# A nanobody against a cold-shock protein, swap by swap

The target was a cold-shock DNA-binding family protein from Alphaproteobacteria.

Target sequence: MHTGNVVWFDTRRGFGFIRPDEGADIFVHRTALERAGLATLQPDQIVFFDVEMRDGAPTATDLTALN

Starting nanobody, numbered sequentially along its chain: QVQLVESGGGLVQAGDSLRLSCAASGRTISDDTMGWFRQALGKEREFVAVIEGDGGSTYYTDSVKGRFTISRDNAKNTVYLQMNSLKPEDTAVYYCARDRGDDDGSSYGIWGIFYWGQGTQVTVSS

The two are predicted to dock like this:
């Protein structure tokens, strides 16, 4: 499990990037938000997530958030 | 057909500035999210900057905040990256990215979400 802050998330397009505590920014798609019942993310929001490789790139999955 | 052509890269010294340009062909970029990514030798392509179609909001990776500025000129169908106070760590191939607008599957990631240009090399010597 990883922790980070949201860099940005485009609600209409359903994707964005997360700045993890360590390493490069990680792509996130809205499907990662669905299990937690989240509609969107806001810049600087603290999030918890797993990292999986999708299309050869690290991608955030199973994301949950602190308000 | 959508094409993106980057230009403006080169060899510079630490502390110098460069301005990258990305000319888009095909449909206007006016409502599209546009971005810049970079890839250093032996590393994965990483997010640098984005400018949203709606309202023109901009976001940056932490290592470039305060030094780089993304902007767009819709009349010229072009996106820019102004890079100031360049560091050797900024050395990479810089790629322009354009939101495709038609994909919501996580299996595509950044390769499926964006159209990509061919890249322009930026090399910063100490």
């Amino acid at each position: 499990m990883h922790t980070g802050n949201v860099v940005w998330f485009d609600t209409r397009r359903g994707f964005g990037f997360i700045r993890p505590d360590e390493g490069a920014d990680i792509f996130v798609h809205r499907t990662a938000l669905e299990r937690a019942g989240l509609a969107t993310l806001q810049p600087d929001q603290i999030v918890f997530f797993d990292v999986e490789m999708r299309d050869g790139a690290p991608t955030a999955t199973d994301l949950t958030a602190l308000n | 057909q959508v094409q993106l052509v980057e230009s403006g890269g080169g060899l510079v010294q630490a502390g110098d500035s460069l301005r990258l340009s990305c000319a888009a062909s095909g449909r206007t970029i006016s409502d599209d999210t546009m971005g810049w990514f970079r890839q250093a030798l032996g590393k994965e392509r990483e997010f640098v900057a984005v400018i949203e179609g709606d309202g023109g909001s901009t976001y940056y990776t932490d290592s470039v905040k305060g030094r780089f500025t993304i902007s767009r000129d819709n009349a010229k169908n072009t996106v820019y990256l102004q890079m100031n106070s360049l560091k050797p760590e900024d050395t990479a191939v810089y790629y322009c990215a354009r939101d495709r607008g038609d994909d919501d599957g996580s299996s595509y990631g950044i390769w499926g979400i964006f159209y990509w240009g061919q890249g322009t090399q930026v090399t910063v010597s100490s």

All structures and outcomes here were computed, and none was confirmed by experiment.

## Around the target's Trp8

The first step combined Y59M in CDR2 with S107Y in CDR3, and the modelled interface deteriorated sharply. Met59 lay against the target's Trp8, as Tyr59 had, while position 107 went from grazing the target's Asp55 to grazing its His29. These small shifts explain little, and neither swap can be blamed alone.

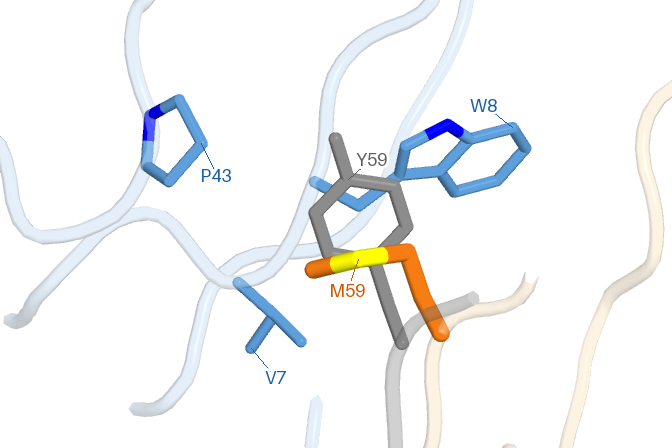
Y59M beside the target's Val7, Trp8 and Pro43, with the old side chain gray, the new one orange and target residues blue. Here and below, any dashes link polar atoms that lie close in one sampled model; the text goes by what most predictions agree on, which may be fewer bonds.

Y59S, paired with S106Y in CDR3, left the modelled interface about the same. Serine still touched the target's Trp8, and position 106 made no lasting contact in either form. An aromatic ring at 59 seemed dispensable, but the starting design remained the running best.

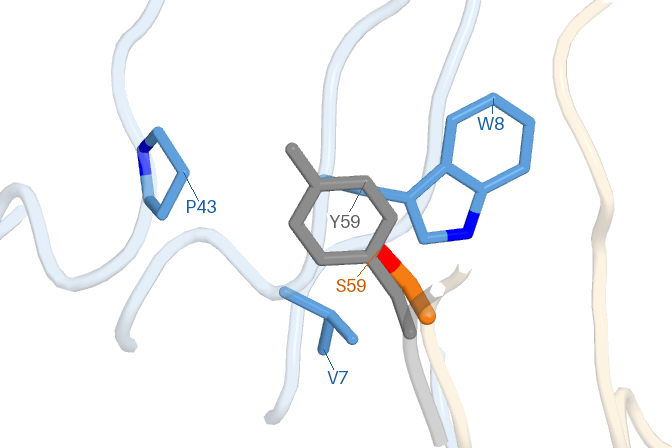
Y59S with the target's Val7, Trp8 and Pro43.

With T33V in CDR1, the modelled interface improved. Thr33 had only brushed the target's Trp8 and Asp10, whereas valine nestled against its Trp8, Arg13 and Phe15. The binder's Asp31 also gained a backbone hydrogen bond to the target's Arg12. Valine is threonine with a methyl in place of the hydroxyl, which probably suited the aromatic neighbours better. This became the running best.

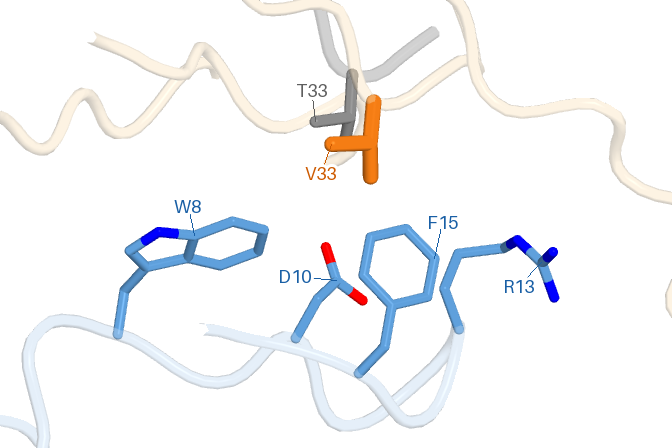
T33V among the target's Trp8, Asp10, Arg13 and Phe15.

Next came Y59E with D99E in CDR3, and the modelled interface deteriorated badly. Position 59 kept the target's Trp8 but lost its Pro43. Glu99 preserved the salt bridge to the target's Arg13 but left its Phe15. A charge beside Trp8 or the longer acid at 99 could have been responsible, and both were dropped.

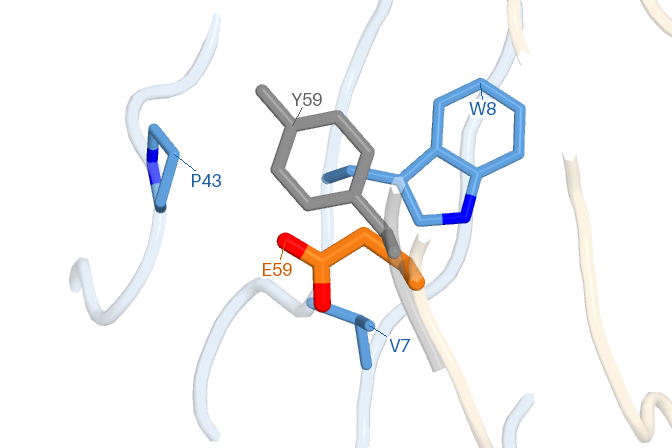
Y59E near the target's Val7, Trp8 and Pro43.

## CDR3 and the flanking loops

G101L in CDR3 made no real difference to the modelled interface. Leucine rested against the target's Arg13, which glycine had just skimmed, but the added contact brought no evident benefit and was not kept.

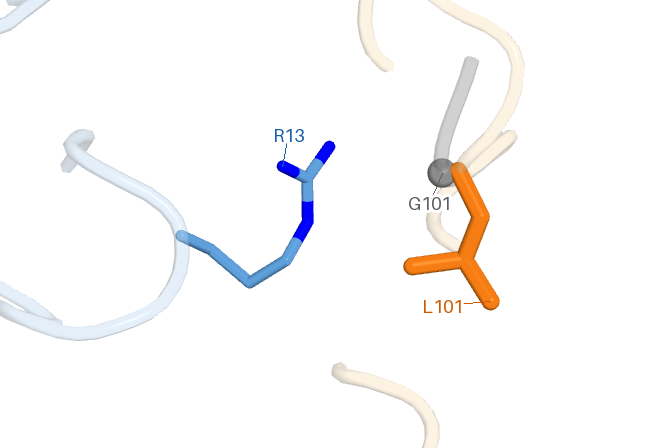
G101L beside the target's Arg13.

When Y59L was combined with W111Y in CDR3, the modelled interface deteriorated markedly. Like tryptophan, Tyr111 touched and hydrogen-bonded to the target's Asp55, and it also reached Gly56 and Ala57 there. Leu59, however, lost the target's Pro43, while the binder's Phe47 and Asp99 left the target's Trp8 and Phe15, respectively. Looser cover of those rings may have outweighed the gains.

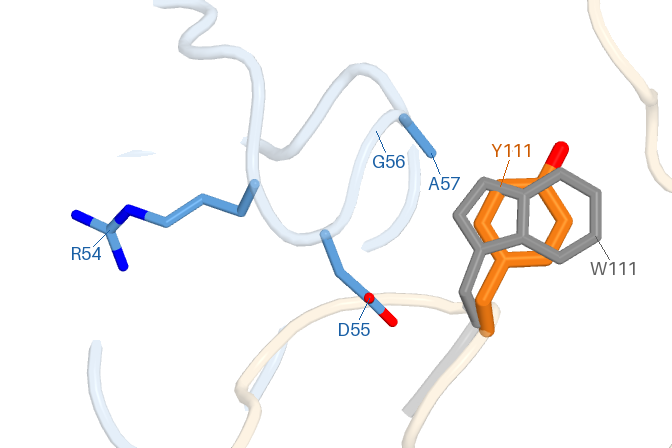
W111Y with the target's Arg54, Asp55, Gly56 and Ala57.

The modelled interface deteriorated with V33M and W111H. Methionine retained valine's partners and added the target's Asp10, and histidine stayed on the target's Asp55. Yet the binder's Asp31 lost its bond to the target's Arg12, and its Ile110 left the target's Ala57. The longer methionine may have displaced its neighbours, though histidine could equally have been the cause.

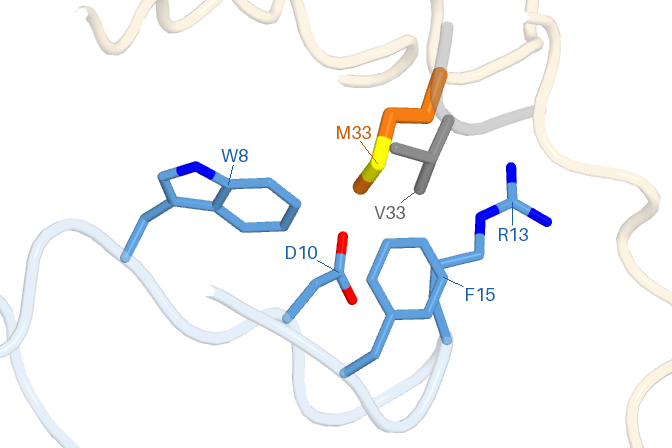
V33M among the target's Trp8, Asp10, Arg13 and Phe15.

D103E in CDR3 left the modelled interface essentially unchanged. Aspartate had hydrogen-bonded to the target's His29, while the longer glutamate merely grazed its Arg30. That bond apparently mattered little.

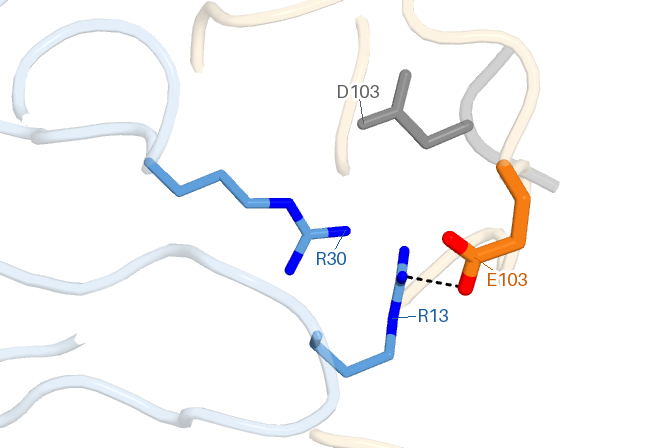
D103E with the target's Arg13 and Arg30, the old binder superimposed on the new pose.

After S107L, the modelled interface was also much as before. Serine's hydrogen bond to the target's Asp55 disappeared, and leucine found no stable partner. Polar bonds exposed to water often contribute little, which may apply here. The T33V design remained the running best.

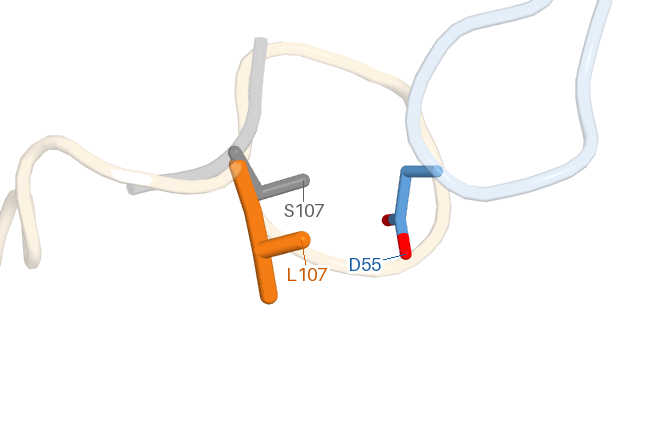
S107L near the target's Asp55.

## The aromatic face and its edges

W111Y returned alongside I113V, also in CDR3, and the modelled interface improved. Tyr111 settled against the target's Ala57, giving up tryptophan's contact and hydrogen bond with Asp55. Val113 kept isoleucine's hold on the target's Phe15 and Phe27, and the binder's Val33 reached the target's Asp10. Smaller side chains may have let the loop seat more comfortably, though the credit cannot be divided. Both swaps joined T33V in the running best.

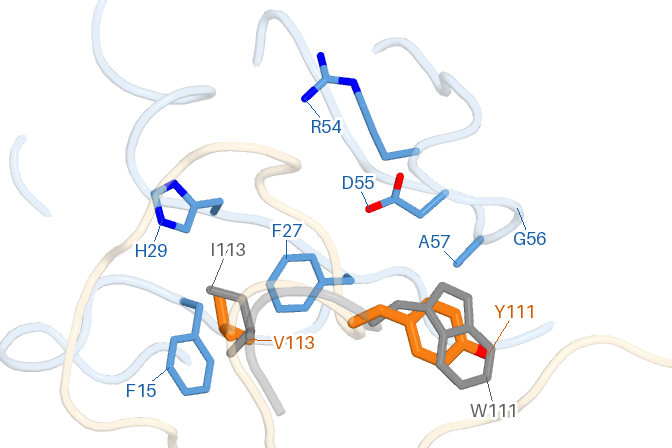
I113V and W111Y with the target's Phe15, Phe27, His29 and Arg54 through Ala57.

V50K in CDR2 and I110W in CDR3 followed, and the modelled interface deteriorated severely. Val50 had touched the target's Trp8, and Ile110 its Phe17, Phe27 and Ala57. The variant could not be placed reliably, so its contacts are unknown. Burying a charge or crowding in a large ring could each plausibly disrupt this nonpolar surface.

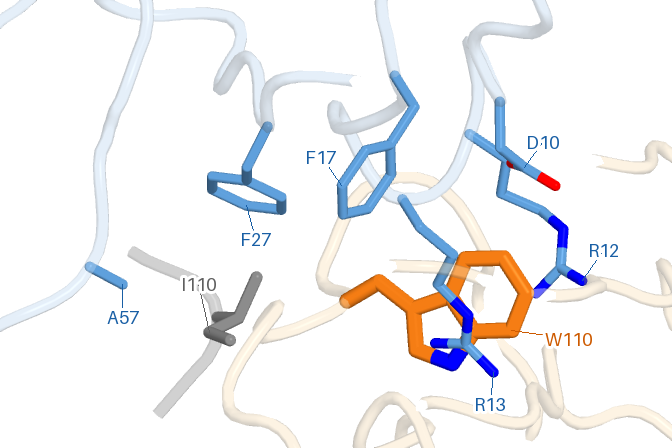
I110W with the target's Asp10, Arg12, Arg13, Phe17, Phe27 and Ala57, the variant overlaid on the earlier pose.

Pairing Y59F with F114L in CDR3 made the modelled interface deteriorate steeply. Tyr59 had spanned the target's Val7, Trp8 and Pro43, and Phe114 had met its Phe15. Again no trustworthy pose emerged. Since serine had been tolerated at 59, losing the ring at 114 is a reasonable suspect, but it was never tested alone.

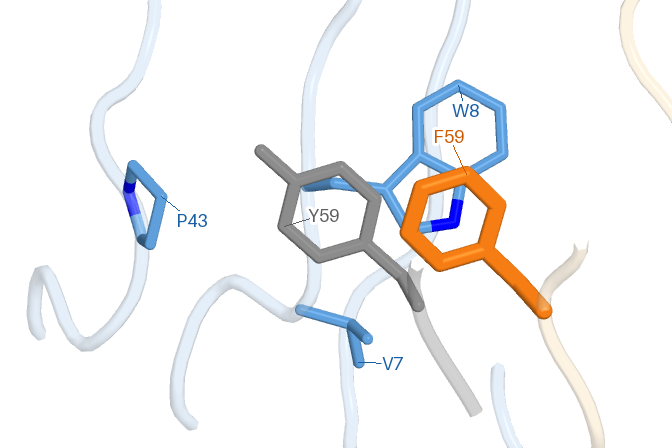
Y59F beside the target's Val7, Trp8 and Pro43.

With Y108L and G109Y in CDR3, the modelled interface deteriorated drastically. Tyr108 had leaned on the target's His29 and helical Thr31, while Gly109 skimmed its Phe27 and Thr59. The variant's placement was too uncertain to read contacts from. Shifting the ring one position along may have removed useful contact or overfilled a tight space.

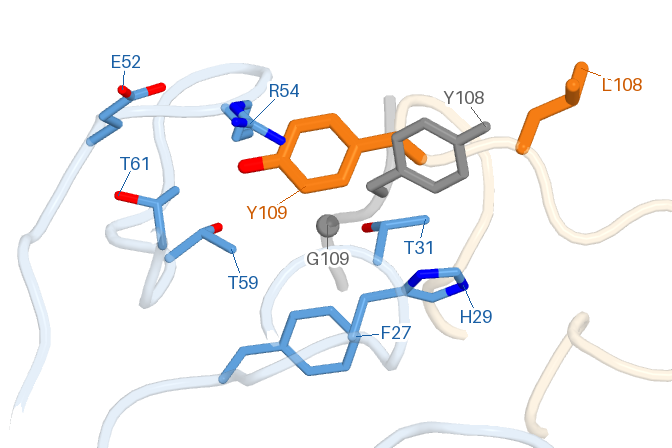
G109Y and Y108L with the target's Phe27, His29, Thr31, Arg54 and Thr59, the variant overlaid on the earlier pose.

## Back to the Trp8 and Arg13 side

Y59N alone left the modelled interface roughly level, and it was not kept. Asparagine stayed on the target's Trp8 but lost its Val7 and Pro43. Those outer contacts therefore looked optional, so losing Pro43 probably does not explain the earlier setbacks.

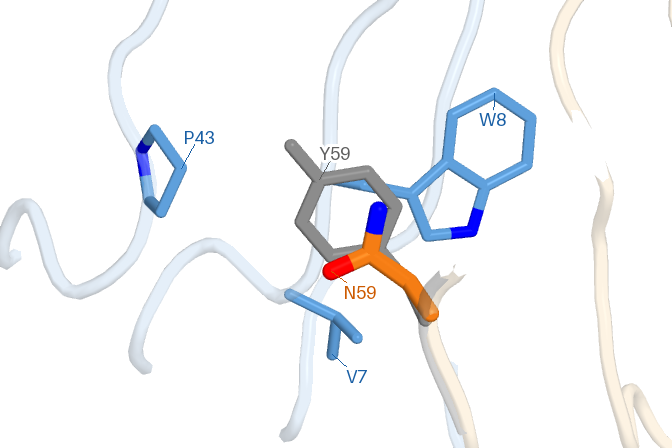
Y59N with the target's Val7, Trp8 and Pro43.

G101Y caused the modelled interface to deteriorate greatly. Tyrosine pressed against the target's Arg13, much as leucine had. The binder's Asp54 gained a salt bridge to the target's Arg12, while its Val33 lost the target's Asp10. Because leucine had been tolerated, the likelier problem was the ring's size and rigidity rather than the loss of glycine.

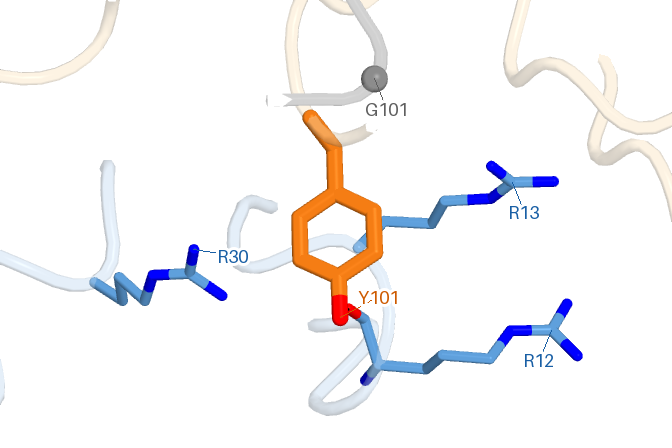
G101Y with the target's Arg12, Arg13 and Arg30, the old binder superimposed on the new pose.

The step combining D31Q in CDR1 with V50L saw the modelled interface deteriorate heavily. Asp31 had formed backbone hydrogen bonds with the target's Arg12 and Arg13, but glutamine only brushed Arg12. Leu50 still met the target's Trp8, yet the binder's Phe47 lost that ring, and its Val33 lost the target's Asp10 and Arg13. Removing an acid near arginines or adding bulk beside Trp8 may have unsettled this region.

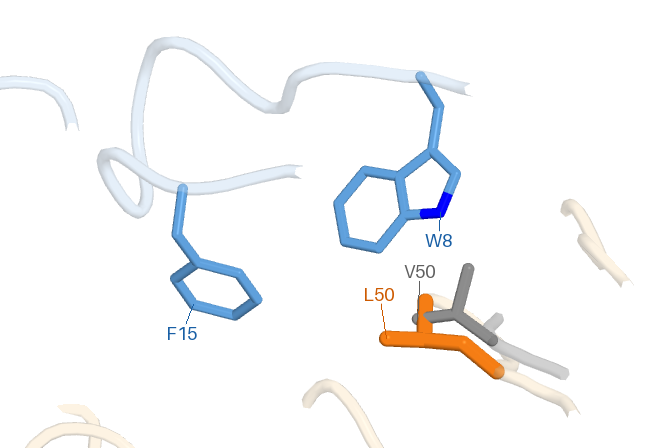
V50L beside the target's Trp8 and Phe15.

Under V33T and Y111F, the modelled interface deteriorated. Threonine hydrogen-bonded to the target's Asp10 but gave up valine's snug fit against its Trp8, Arg13 and Phe15. Phe111 touched the target's Ala57 just as tyrosine had. This agrees with the earlier preference for valine at 33, although tyrosine's missing hydroxyl may have contributed.

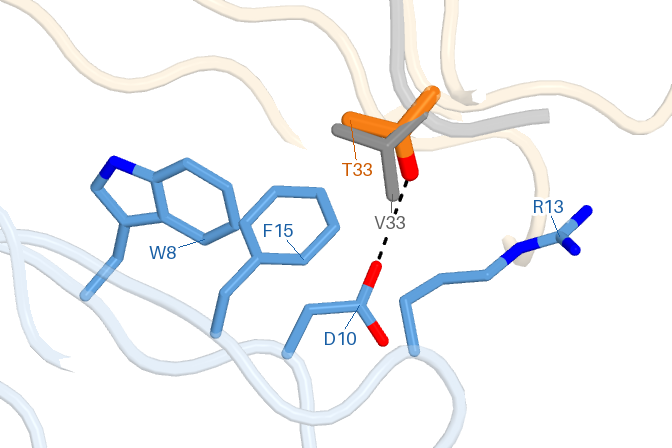
V33T among the target's Trp8, Asp10, Arg13 and Phe15.

## Along the target's Asp55 loop

D103T with S107T produced no clear change in the modelled interface, and neither was retained. Thr103 lost aspartate's faint contact with the target's His29. Thr107 kept serine's hydrogen bond to the target's Asp55 and sat more closely against it. Both positions again looked permissive.

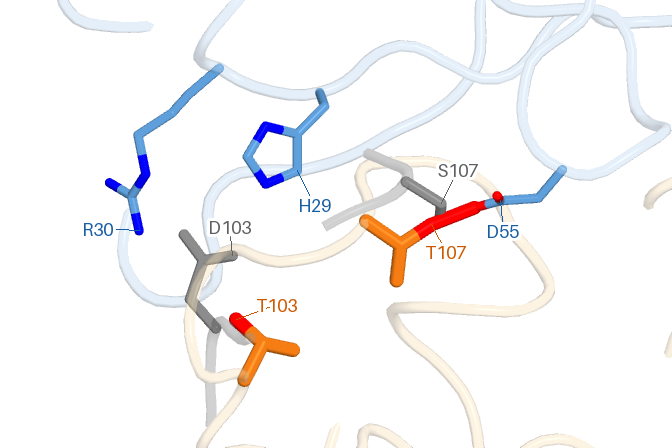
S107T and D103T with the target's His29, Arg30 and Asp55.

G109S and I110V went in together, and the modelled interface improved. Where glycine had hardly engaged the target, serine lay against its Arg54 and Asp55 and hydrogen-bonded to the latter. Val110 gave up the target's Ala57 but held its Phe17 and Phe27, and the binder's Tyr108 gained a backbone hydrogen bond to the target's Arg54. The pair plausibly secured this loop while keeping the aromatic face covered, and both were carried forward.

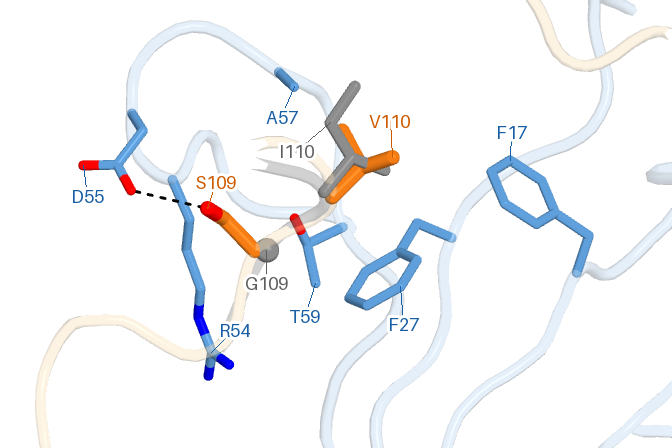
I110V and G109S with the target's Phe17, Phe27, Arg54, Asp55, Ala57 and Thr59.

## What the target asks of a binder

The best design overall carried T33V, G109S, I110V, W111Y and I113V. Its modelled interface was greatly improved over the start and was predicted with confidence.

Final sequence: QVQLVESGGGLVQAGDSLRLSCAASGRTISDDVMGWFRQALGKEREFVAVIEGDGGSTYYTDSVKGRFTISRDNAKNTVYLQMNSLKPEDTAVYYCARDRGDDDGSSYSVYGVFYWGQGTQVTVSS

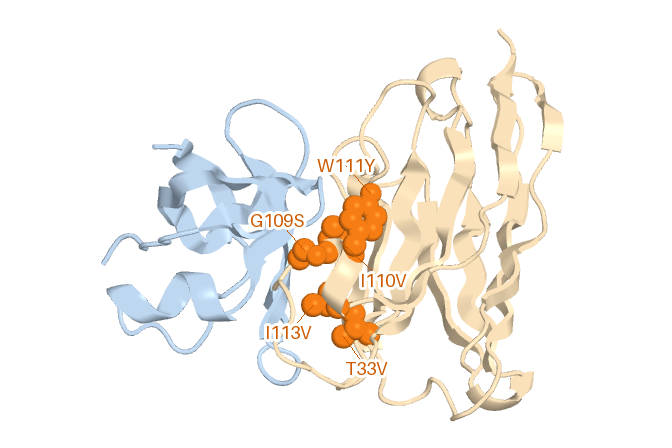
The final complex, with the target pale blue, the binder pale orange and side chains that differ from the start as orange spheres.

The predictions favor nonpolar cover for the target's Trp8, Phe15, Phe17 and Phe27. The binder supplied it through compact valines at 33, 50, 110 and 113, alongside phenylalanines at 37, 47 and 114. Valine at 33 has the most direct support, since it was tested alone.

Around that core, the favored design placed binder Asp54, Asp99 and Asp62 opposite the target's Arg12, Arg13 and Arg19, respectively. Along the target's Arg54 to Ala57 stretch, it used a small hydrogen-bonding serine at 109 between tyrosines at 108 and 111. Binder positions 103 and 106 tolerated the swaps tried, 107 accepted leucine or threonine, and 59 accepted small, neutral polar residues.

The clearest thing to avoid is tyrosine at binder position 101. Paired swaps also argue, less firmly, against extra bulk at 33, 50 or 110, a large ring at 109, charge beside the target's Trp8, and removing the binder's Asp31, Tyr108 or Phe114. On this surface, the predictions favor modest side chains that fit without disturbing their neighbours.